# An antibody Fv against a BolA/IbaG family protein

The binder covers one face of a BolA/IbaG family iron-sulfur metabolism protein: the exposed side of a β-sheet, its neighbouring loops and a short helical tail. Charged side chains surround small nonpolar patches on this surface. All structures and changes in binding described here are computed, and none has been measured.

Target: MNQEELQAFLSEKLPDCSIRVSSPDGYHFEAEVVGERFEGMNRVKRQQTVYAVVSHLLADNTVHALSLKVRTPGEL

Starting design: VH: EVQLQQSGAELVKPGASVKLSCKASGYTSSFFVMHWVKQRPGRGLEWIGRIFLGLGVKKYNEKFKSKATLTVDKPSSTAYMQLSSLTSEDSAVYYCARVELSGSIIKPYWGQGTTLTVSS VL: QAVVTQESALTTSPGETVTLTCRSSTGAVTESNYANWVQEKPDHLFTGLIGGTSNRAPGVPARFSGSLIGNKAALTITGAQTEDEAIYFCALRVNNVWVFGGGTKLTVL

Backbone model:
Amino acid sequence: MNQEELQAFLSEKLPDCSIRVSSPDGYHFEAEVVGERFEGMNRVKRQQTVYAVVSHLLADNTVHALSLKVRTPGEL
Amino acid sequence: EVQLQQSGAELVKPGASVKLSCKASGYTSSFFVMHWVKQRPGRGLEWIGRIFLGLGVKKYNEKFKSKATLTVDKPSSTAYMQLSSLTSEDSAVYYCARVELSGSIIKPYWGQGTTLTVSS
Amino acid sequence: QAVVTQESALTTSPGETVTLTCRSSTGAVTESNYANWVQEKPDHLFTGLIGGTSNRAPGVPARFSGSLIGNKAALTITGAQTEDEAIYFCALRVNNVWVFGGGTKLTVL
């Protein structure tokens, strides 16, 4: 799975969020997720929410490593 | 680097509407928030609202909810603020302020301001 | 409605350390208020300095630092310079809206 495919997948599963995925080496992924749904959530809960969407891709190693930056529009 | 060019000064009559613009040059990202800020002499700064380009979601200060309408035209990289039912209280300098995201880095940019004068 | 309060004016000298503060009427300022600091110089020249309490914007001199001190957000200028003479605004996010303080006029003599 490449960065464009992961970005499309996350956008489909989180349609209320704006998402940008990068993976310069094709192996380590970073996802930037911005959505109002994260308002009131701490960092751990935000990450758990996003990781739950891709847990099967991490478990079967379709995505080797994923780091997250999860924000709300209002924090900016 | 992004630069913000705001539209020129406006002189308008009470009761009219005006649409102020803020054009970004060097457009490179869909990951930004555009804020609008009002400044009157001796009264500091007031936050009007913001629009997040990615989803077009908006939030307004309650004071401005019925006064201001925020929009973005993606093809022209231009943000707009329409002010309606103008009164002398709307006379001010209006700024756009853009916050771009790049991983952990947050890049703020400010426009030069647009002076609005509402006079009978 | 939340009110954000800053010192109206402060005076310092070149080389000195000065701290500006930003207080909220709703309670202690925390990381969840995402304190921002903005500098206004003559002819309406605005520069974003600090966001998210302590994150210095790219290109901002290292002498500017943001923190929480007690129940307030703080902007510290370590080794003030004459070009730092300006008006400094803080903004706090309260209940999903941004509220500006009244601004602090910093004089560097």

Numbering runs sequentially along each chain, not by an antibody scheme. Binder residues are marked HC (heavy chain) or LC (light chain), and unmarked residues belong to the target. Each variant is built on the best design so far and compared with it.

## The sheet and the tail

The first variant is HC F31→Y + HC L101→G. HC F31 lies across S18, I19, R20, E32 and V34, while HC L101 rests against R71 and L76 and hydrogen-bonds to R20 through its backbone. Following these mutations, the complex shows severely impaired predicted binding. No reliable pose emerges, so the cause is uncertain, though a crowded hydroxyl or the missing leucine side chain could each be costly.

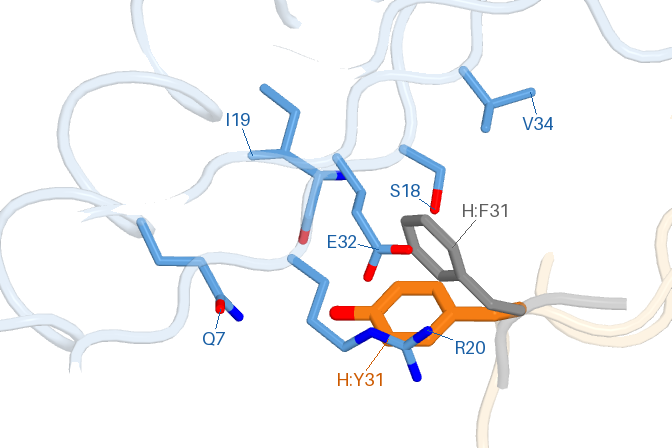
HC F31→Y near S18, I19, R20, E32 and V34, laid onto the earlier design's pose, with the old side chain gray, the new one orange and target residues blue. In every panel, a dashed line is a polar contact in that particular model; only those that persist from model to model count as bonds in the text.

HC L55→R + HC S104→G + LC Y34→W replaces a leucine against D16 and C17, a serine grazing K69 and R71, and a tyrosine that lies on and hydrogen-bonds to E75. When these mutations are introduced, predicted binding declines sharply. The pose is again uncertain, leaving no contacts to explain the result.

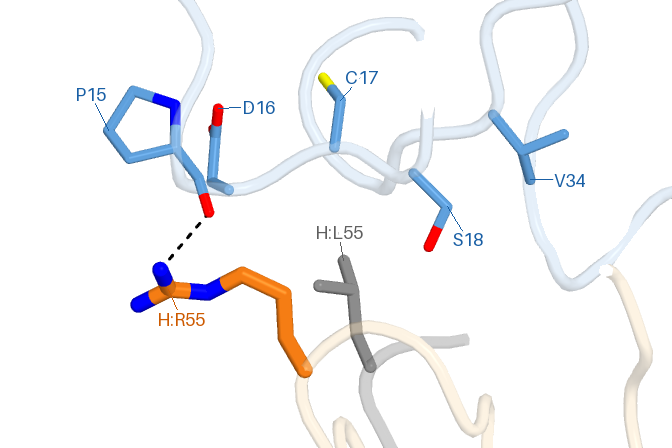
HC L55→R beside target P15, D16 and C17.

HC S104→H + LC Y34→N revisits that same serine and tyrosine. The pair is roughly neutral with respect to predicted affinity, and the starting design stays. The histidine settles against K69, the asparagine hydrogen-bonds to the backbone of E75, and HC F31 loses I19. Gains and losses may cancel.

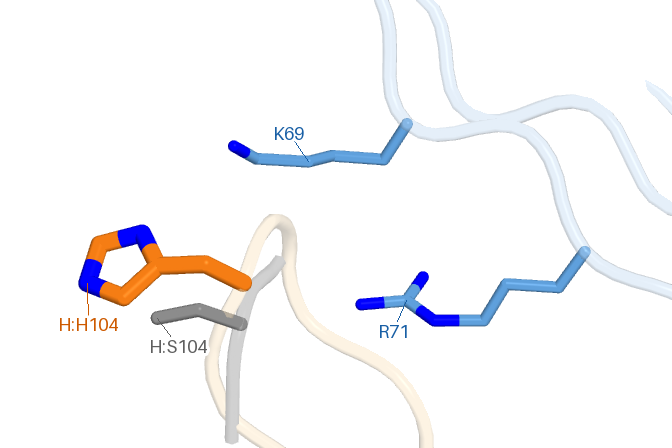
HC S104→H with target K69 and R71.

HC F31→I + LC W98→R changes the phenylalanine on the sheet and a CDR-L3 tryptophan that hydrogen-bonds to the backbone of G74. Following these mutations, the complex shows greatly improved modelled binding, and both are carried forward. Isoleucine covers the same five residues, while arginine bonds to the backbone of both G74 and L76. LC N96 gains a hydrogen bond to E36, although HC G103 and LC R93 lose theirs to R71 and G74, and HC L55 leaves C17. Arginine's several donors plausibly suit the tail's exposed oxygens, but neither mutation is tested alone.

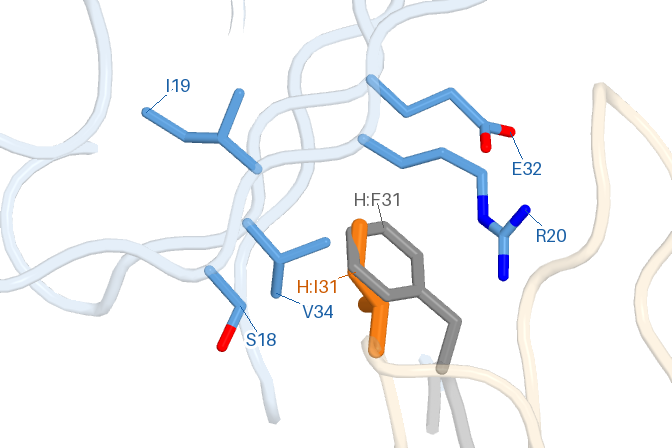
HC F31→I with target S18, I19, R20, E32 and V34.

## CDR-H3 and the acidic patches

HC S102→T + HC S104→G alters two serines that only brush the target, the first at E32 and the second at E32, K69 and R71. When the pair is introduced, predicted binding improves, giving a new best design so far. The threonine remains peripheral, but the glycine backbone hydrogen-bonds to E32 and HC I106 reaches L76. The loop may be seating more closely. The same glycine was in an earlier, unfavorable variant, so it guarantees nothing alone.

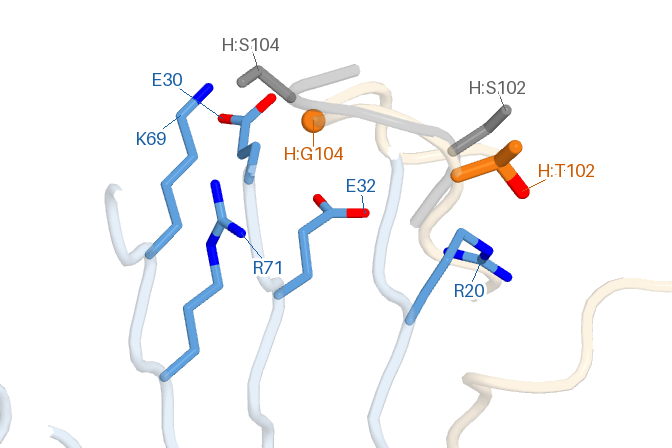
HC S102→T + HC S104→G near target R20, E32, K69 and R71.

HC G104→R + LC R93→V replaces that glycine and an arginine that forms a salt bridge with E39 and leans on G74 and E75. These substitutions greatly reduce predicted affinity. HC R104 keeps the backbone bond to E32, but HC G103 loses its own, and HC L53 slips off D16 and C17. The valine hardly reaches G74. It may be too short, and the new arginine may be unwelcome near K69 and R71.

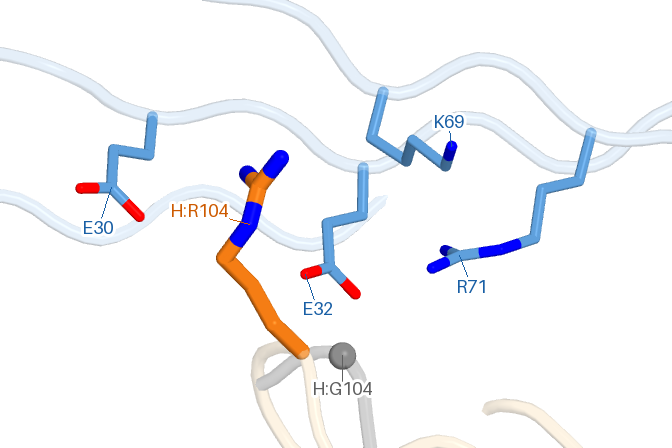
HC G104→R with target E30, E32, K69 and R71.

In HC F52→Y + LC N96→W, the outgoing phenylalanine sits on S18, V34 and P73, and the asparagine bonds to E36 while touching E39. Following these mutations, the complex shows strongly impaired predicted binding. The tyrosine keeps the ring's contacts and adds hydrogen bonds to the backbone of S18 and V34. However, the tryptophan keeps only E39, HC S29 loses R20, and HC L53 leaves D16 and C17. Accommodating the larger side chains may cost more than the new bonds return.

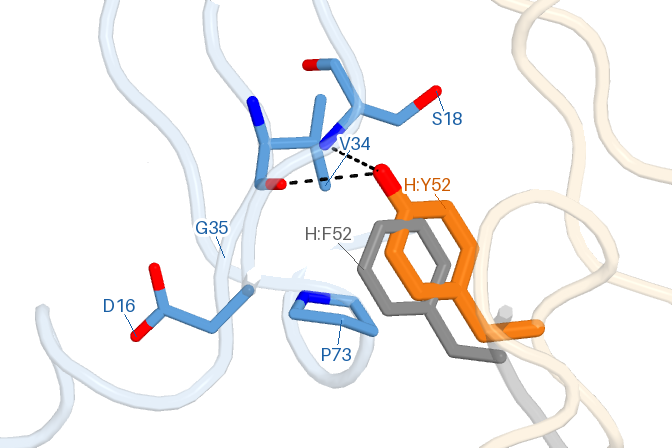
HC F52→Y with target S18, V34, G35 and P73.

HC G103→D + LC R93→L + LC V97→L changes a glycine whose backbone bonds to E32, the arginine paired with E39, and a valine with no lasting target contact. When all three are introduced, computed binding improves, and they are carried forward. The aspartate keeps the backbone bond and forms a salt bridge with R20, despite the nearby negative charge of E32. HC S29 and HC L101 lose their bonds to R20. LC L93 still covers G74 and E75, LC R98 adds a bond to the E75 backbone, and LC L97 stays clear of the target. The E39 salt bridge thus appears dispensable in this combination.

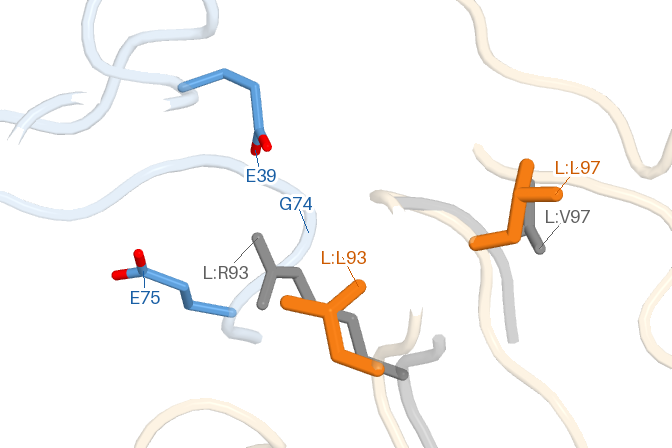
LC R93→L + LC V97→L near target E39, G74 and E75.

## The edges of the site

HC L53→F + LC Y34→L replaces the leucine on D16 and C17 and the tyrosine bonded to E75. These substitutions reduce predicted affinity. The phenylalanine merely skims S18, and the leucine touches E75 but cannot hydrogen-bond through its side chain. The HC D103 salt bridge, the LC R98 bond to G74 and the HC I31 contact with E32 also disappear, suggesting that the disturbance spreads.

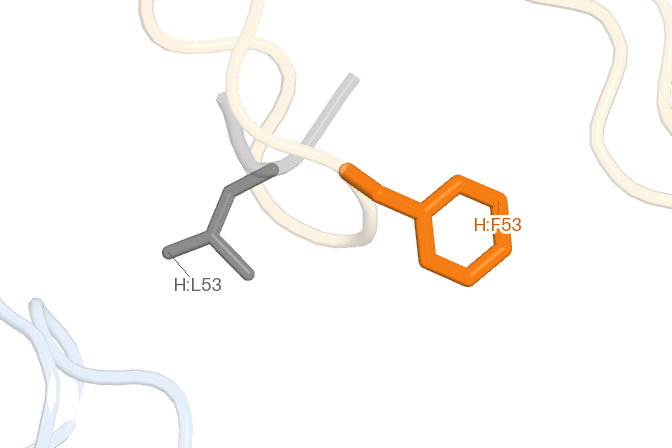
HC L53→F, with the old binder laid onto the new pose and no target residue close enough to be drawn.

HC L53→I + HC D103→P changes the same leucine along with the aspartate that engages R20 and E32. Following these mutations, the complex shows impaired modelled binding. Isoleucine makes no stable contact, so leucine's shape seems to matter beyond its hydrophobicity. Proline nestles among R20, S22, E30 and E32, but has neither a charge for the salt bridge nor a backbone NH to donate.

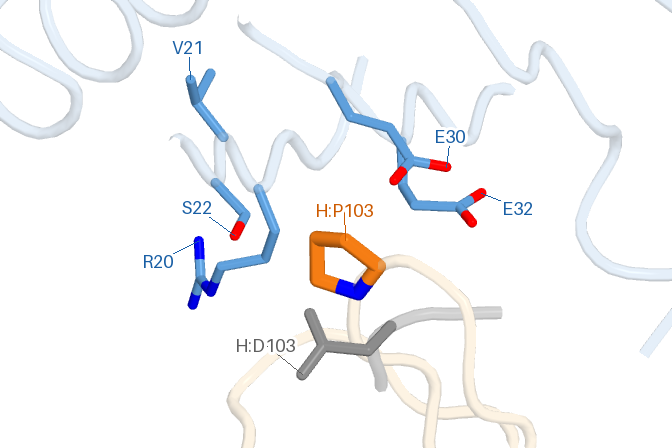
HC D103→P with target R20, S22, E30 and E32.

HC S30→A + HC V99→L + LC Y34→E alters a serine lightly touching S18 and R20, a valine against L76, and the tyrosine on E75. When they are introduced, predicted binding declines. The alanine just grazes R20 and the leucine keeps L76, but the glutamate puts a negative charge beside E75. Repulsion is a plausible cause, as LC R98 loses its bonds to E75 and L76. The HC D103 salt bridge goes too.

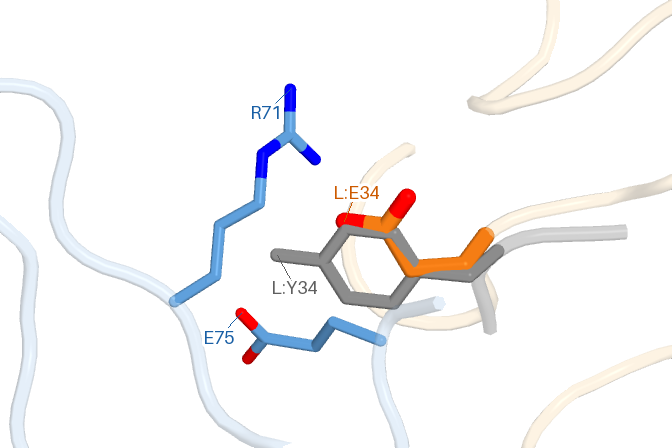
LC Y34→E with target R71 and E75.

## The V34 patch and the CDR3 loops

HC I31→R + HC F52→L replaces two residues that share S18 and V34, the isoleucine also spanning I19, R20 and E32 and the phenylalanine reaching P73. These substitutions sharply reduce predicted affinity. Arginine hydrogen-bonds to S18 and forms a salt bridge with E32, while leucine retains only S18. HC L101 loses R71, and HC D103 loses its bond to E32. Neither new residue covers V34, and the added polar contacts apparently cannot compensate.

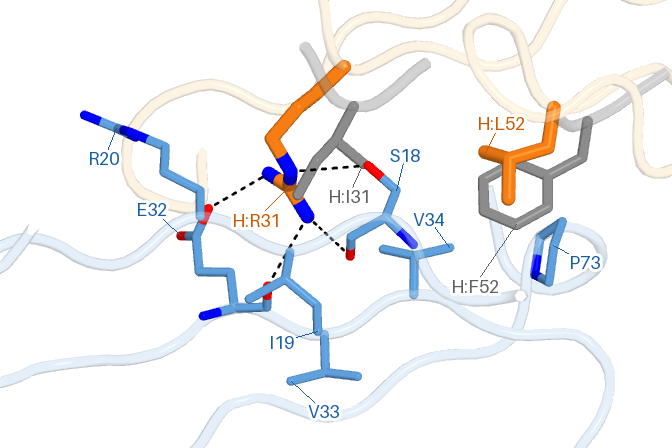
HC I31→R + HC F52→L with target S18, R20, E32, V34 and P73.

HC D103→N + HC G104→P + LC L93→F changes the two residues whose backbones hold E32, one also paired with R20, and the leucine on G74 and E75. Following these mutations, the complex shows heavily impaired predicted binding. Asparagine keeps the backbone bond and reaches E30 and K69, but gives up the salt bridge. Proline loses its bond to E32, and phenylalanine retains only G74. LC N96 switches its hydrogen bond from E36 to E39, and HC R50 leaves G74. Both loops probably fit less well.

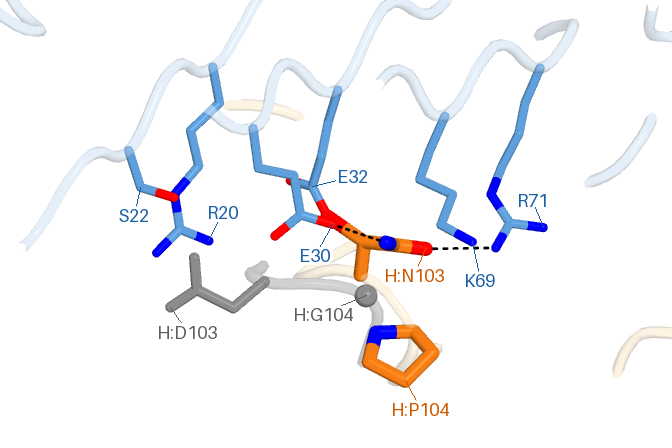
HC D103→N + HC G104→P with target R20, E30, E32, K69 and R71.

LC L93→W + LC N96→S replaces that leucine on the tail and the asparagine contacting E36 and E39. When the pair is introduced, computed binding declines steeply. Tryptophan bonds to E39 and touches G74 but not E75, while serine only brushes E39. HC K59 gains a salt bridge with E36, yet HC R50 loses G74 and LC R98 loses its bond to E75. The large ring may be pushing the tail out of place.

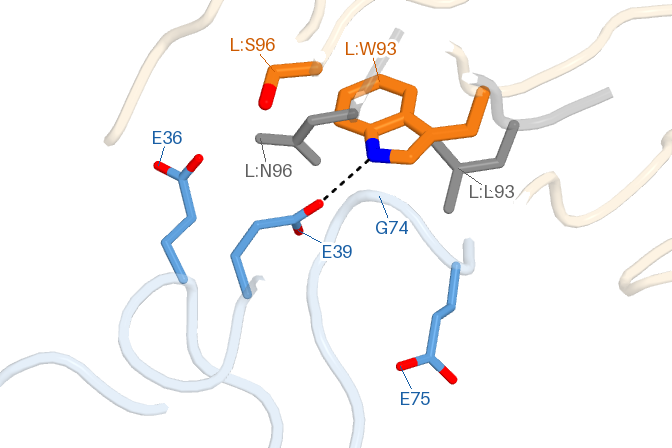
LC L93→W + LC N96→S with target E36, E39, G74 and E75.

HC I31→T + HC F52→L + LC L93→Y changes both residues over V34 and the leucine on G74 and E75. These substitutions greatly reduce expected affinity. Threonine scarcely meets S18, and leucine only grazes V34 and P73. Tyrosine, like tryptophan, bonds to E39 and keeps G74 but loses E75. HC V33, HC R50 and HC V57 lose P73, G74 and E36 respectively, consistent with a general loosening of the interface.

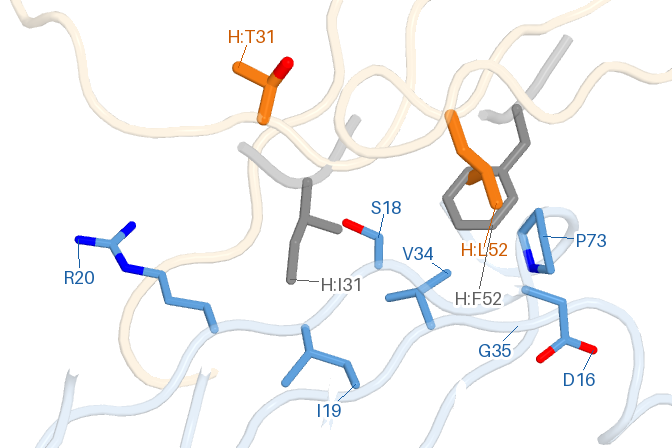
HC I31→T + HC F52→L with target S18, R20, V34 and P73.

HC V57→F + HC V99→Q + HC D103→S replaces valines against E36 and L76 and the aspartate paired with R20. Following these mutations, the complex shows severely impaired predicted binding. There is no dependable pose, so the effects of added bulk, polarity beside L76 and lost charge cannot be separated.

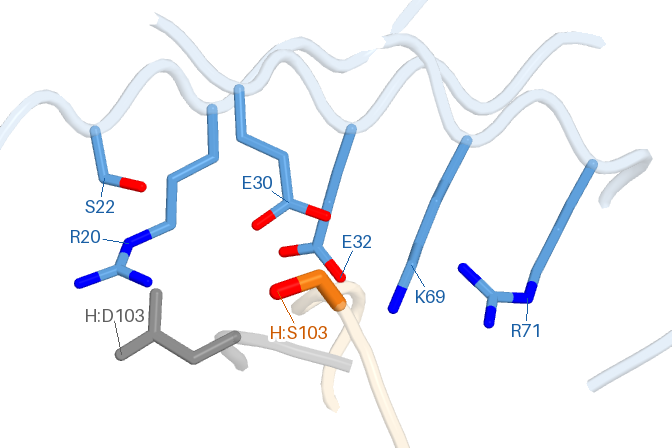
HC D103→S near target R20, E30 and E32, laid onto the earlier design's pose.

## The interface as a whole

The best design overall carries HC F31→I + HC S102→T + HC G103→D + HC S104→G + LC R93→L + LC V97→L + LC W98→R. It is predicted to bind far better than the starting design, with a confidently modelled interface.

Final design: VH: EVQLQQSGAELVKPGASVKLSCKASGYTSSIFVMHWVKQRPGRGLEWIGRIFLGLGVKKYNEKFKSKATLTVDKPSSTAYMQLSSLTSEDSAVYYCARVELTDGIIKPYWGQGTTLTVSS VL: QAVVTQESALTTSPGETVTLTCRSSTGAVTESNYANWVQEKPDHLFTGLIGGTSNRAPGVPARFSGSLIGNKAALTITGAQTEDEAIYFCALLVNNLRVFGGGTKLTVL

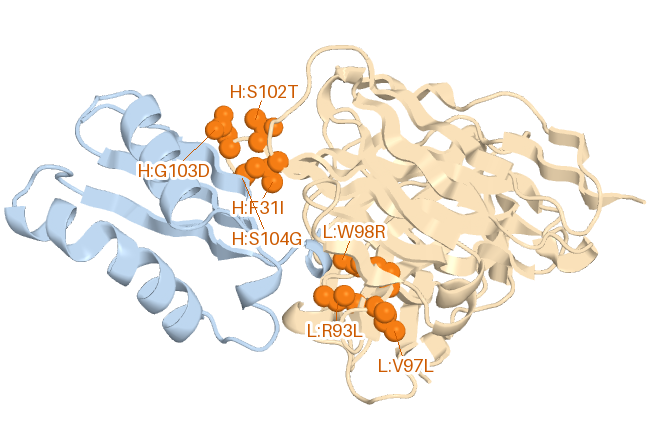
The whole final complex, with the target pale blue, the binder pale orange and side chains that differ from the start as orange spheres.

Because every variant combines mutations, preferences at single positions remain inferences. On the sheet, the predictions favor nonpolar cover around V34 from HC I31 and HC F52, with HC L53 reaching D16 and C17. In CDR-H3 they favor an acid at HC 103 facing R20 and glycine at HC 104, both offering backbone hydrogen bonds to E32.

At the tail, they favor aliphatic side chains around L76 (HC V33, HC V99 and HC L101), leucine at LC 93 against G74 and E75, and hydrogen-bond donors from HC H35, LC Y34 and LC R98. E36 is held by HC R50 and LC N96.

The predictions argue against polar replacements at HC 31, proline at HC 103 or HC 104, aromatic rings or valine at LC 93, and an acid beside E75. They also disfavor gaining a hydrogen bond or salt bridge at the expense of close packing on V34 and the tail.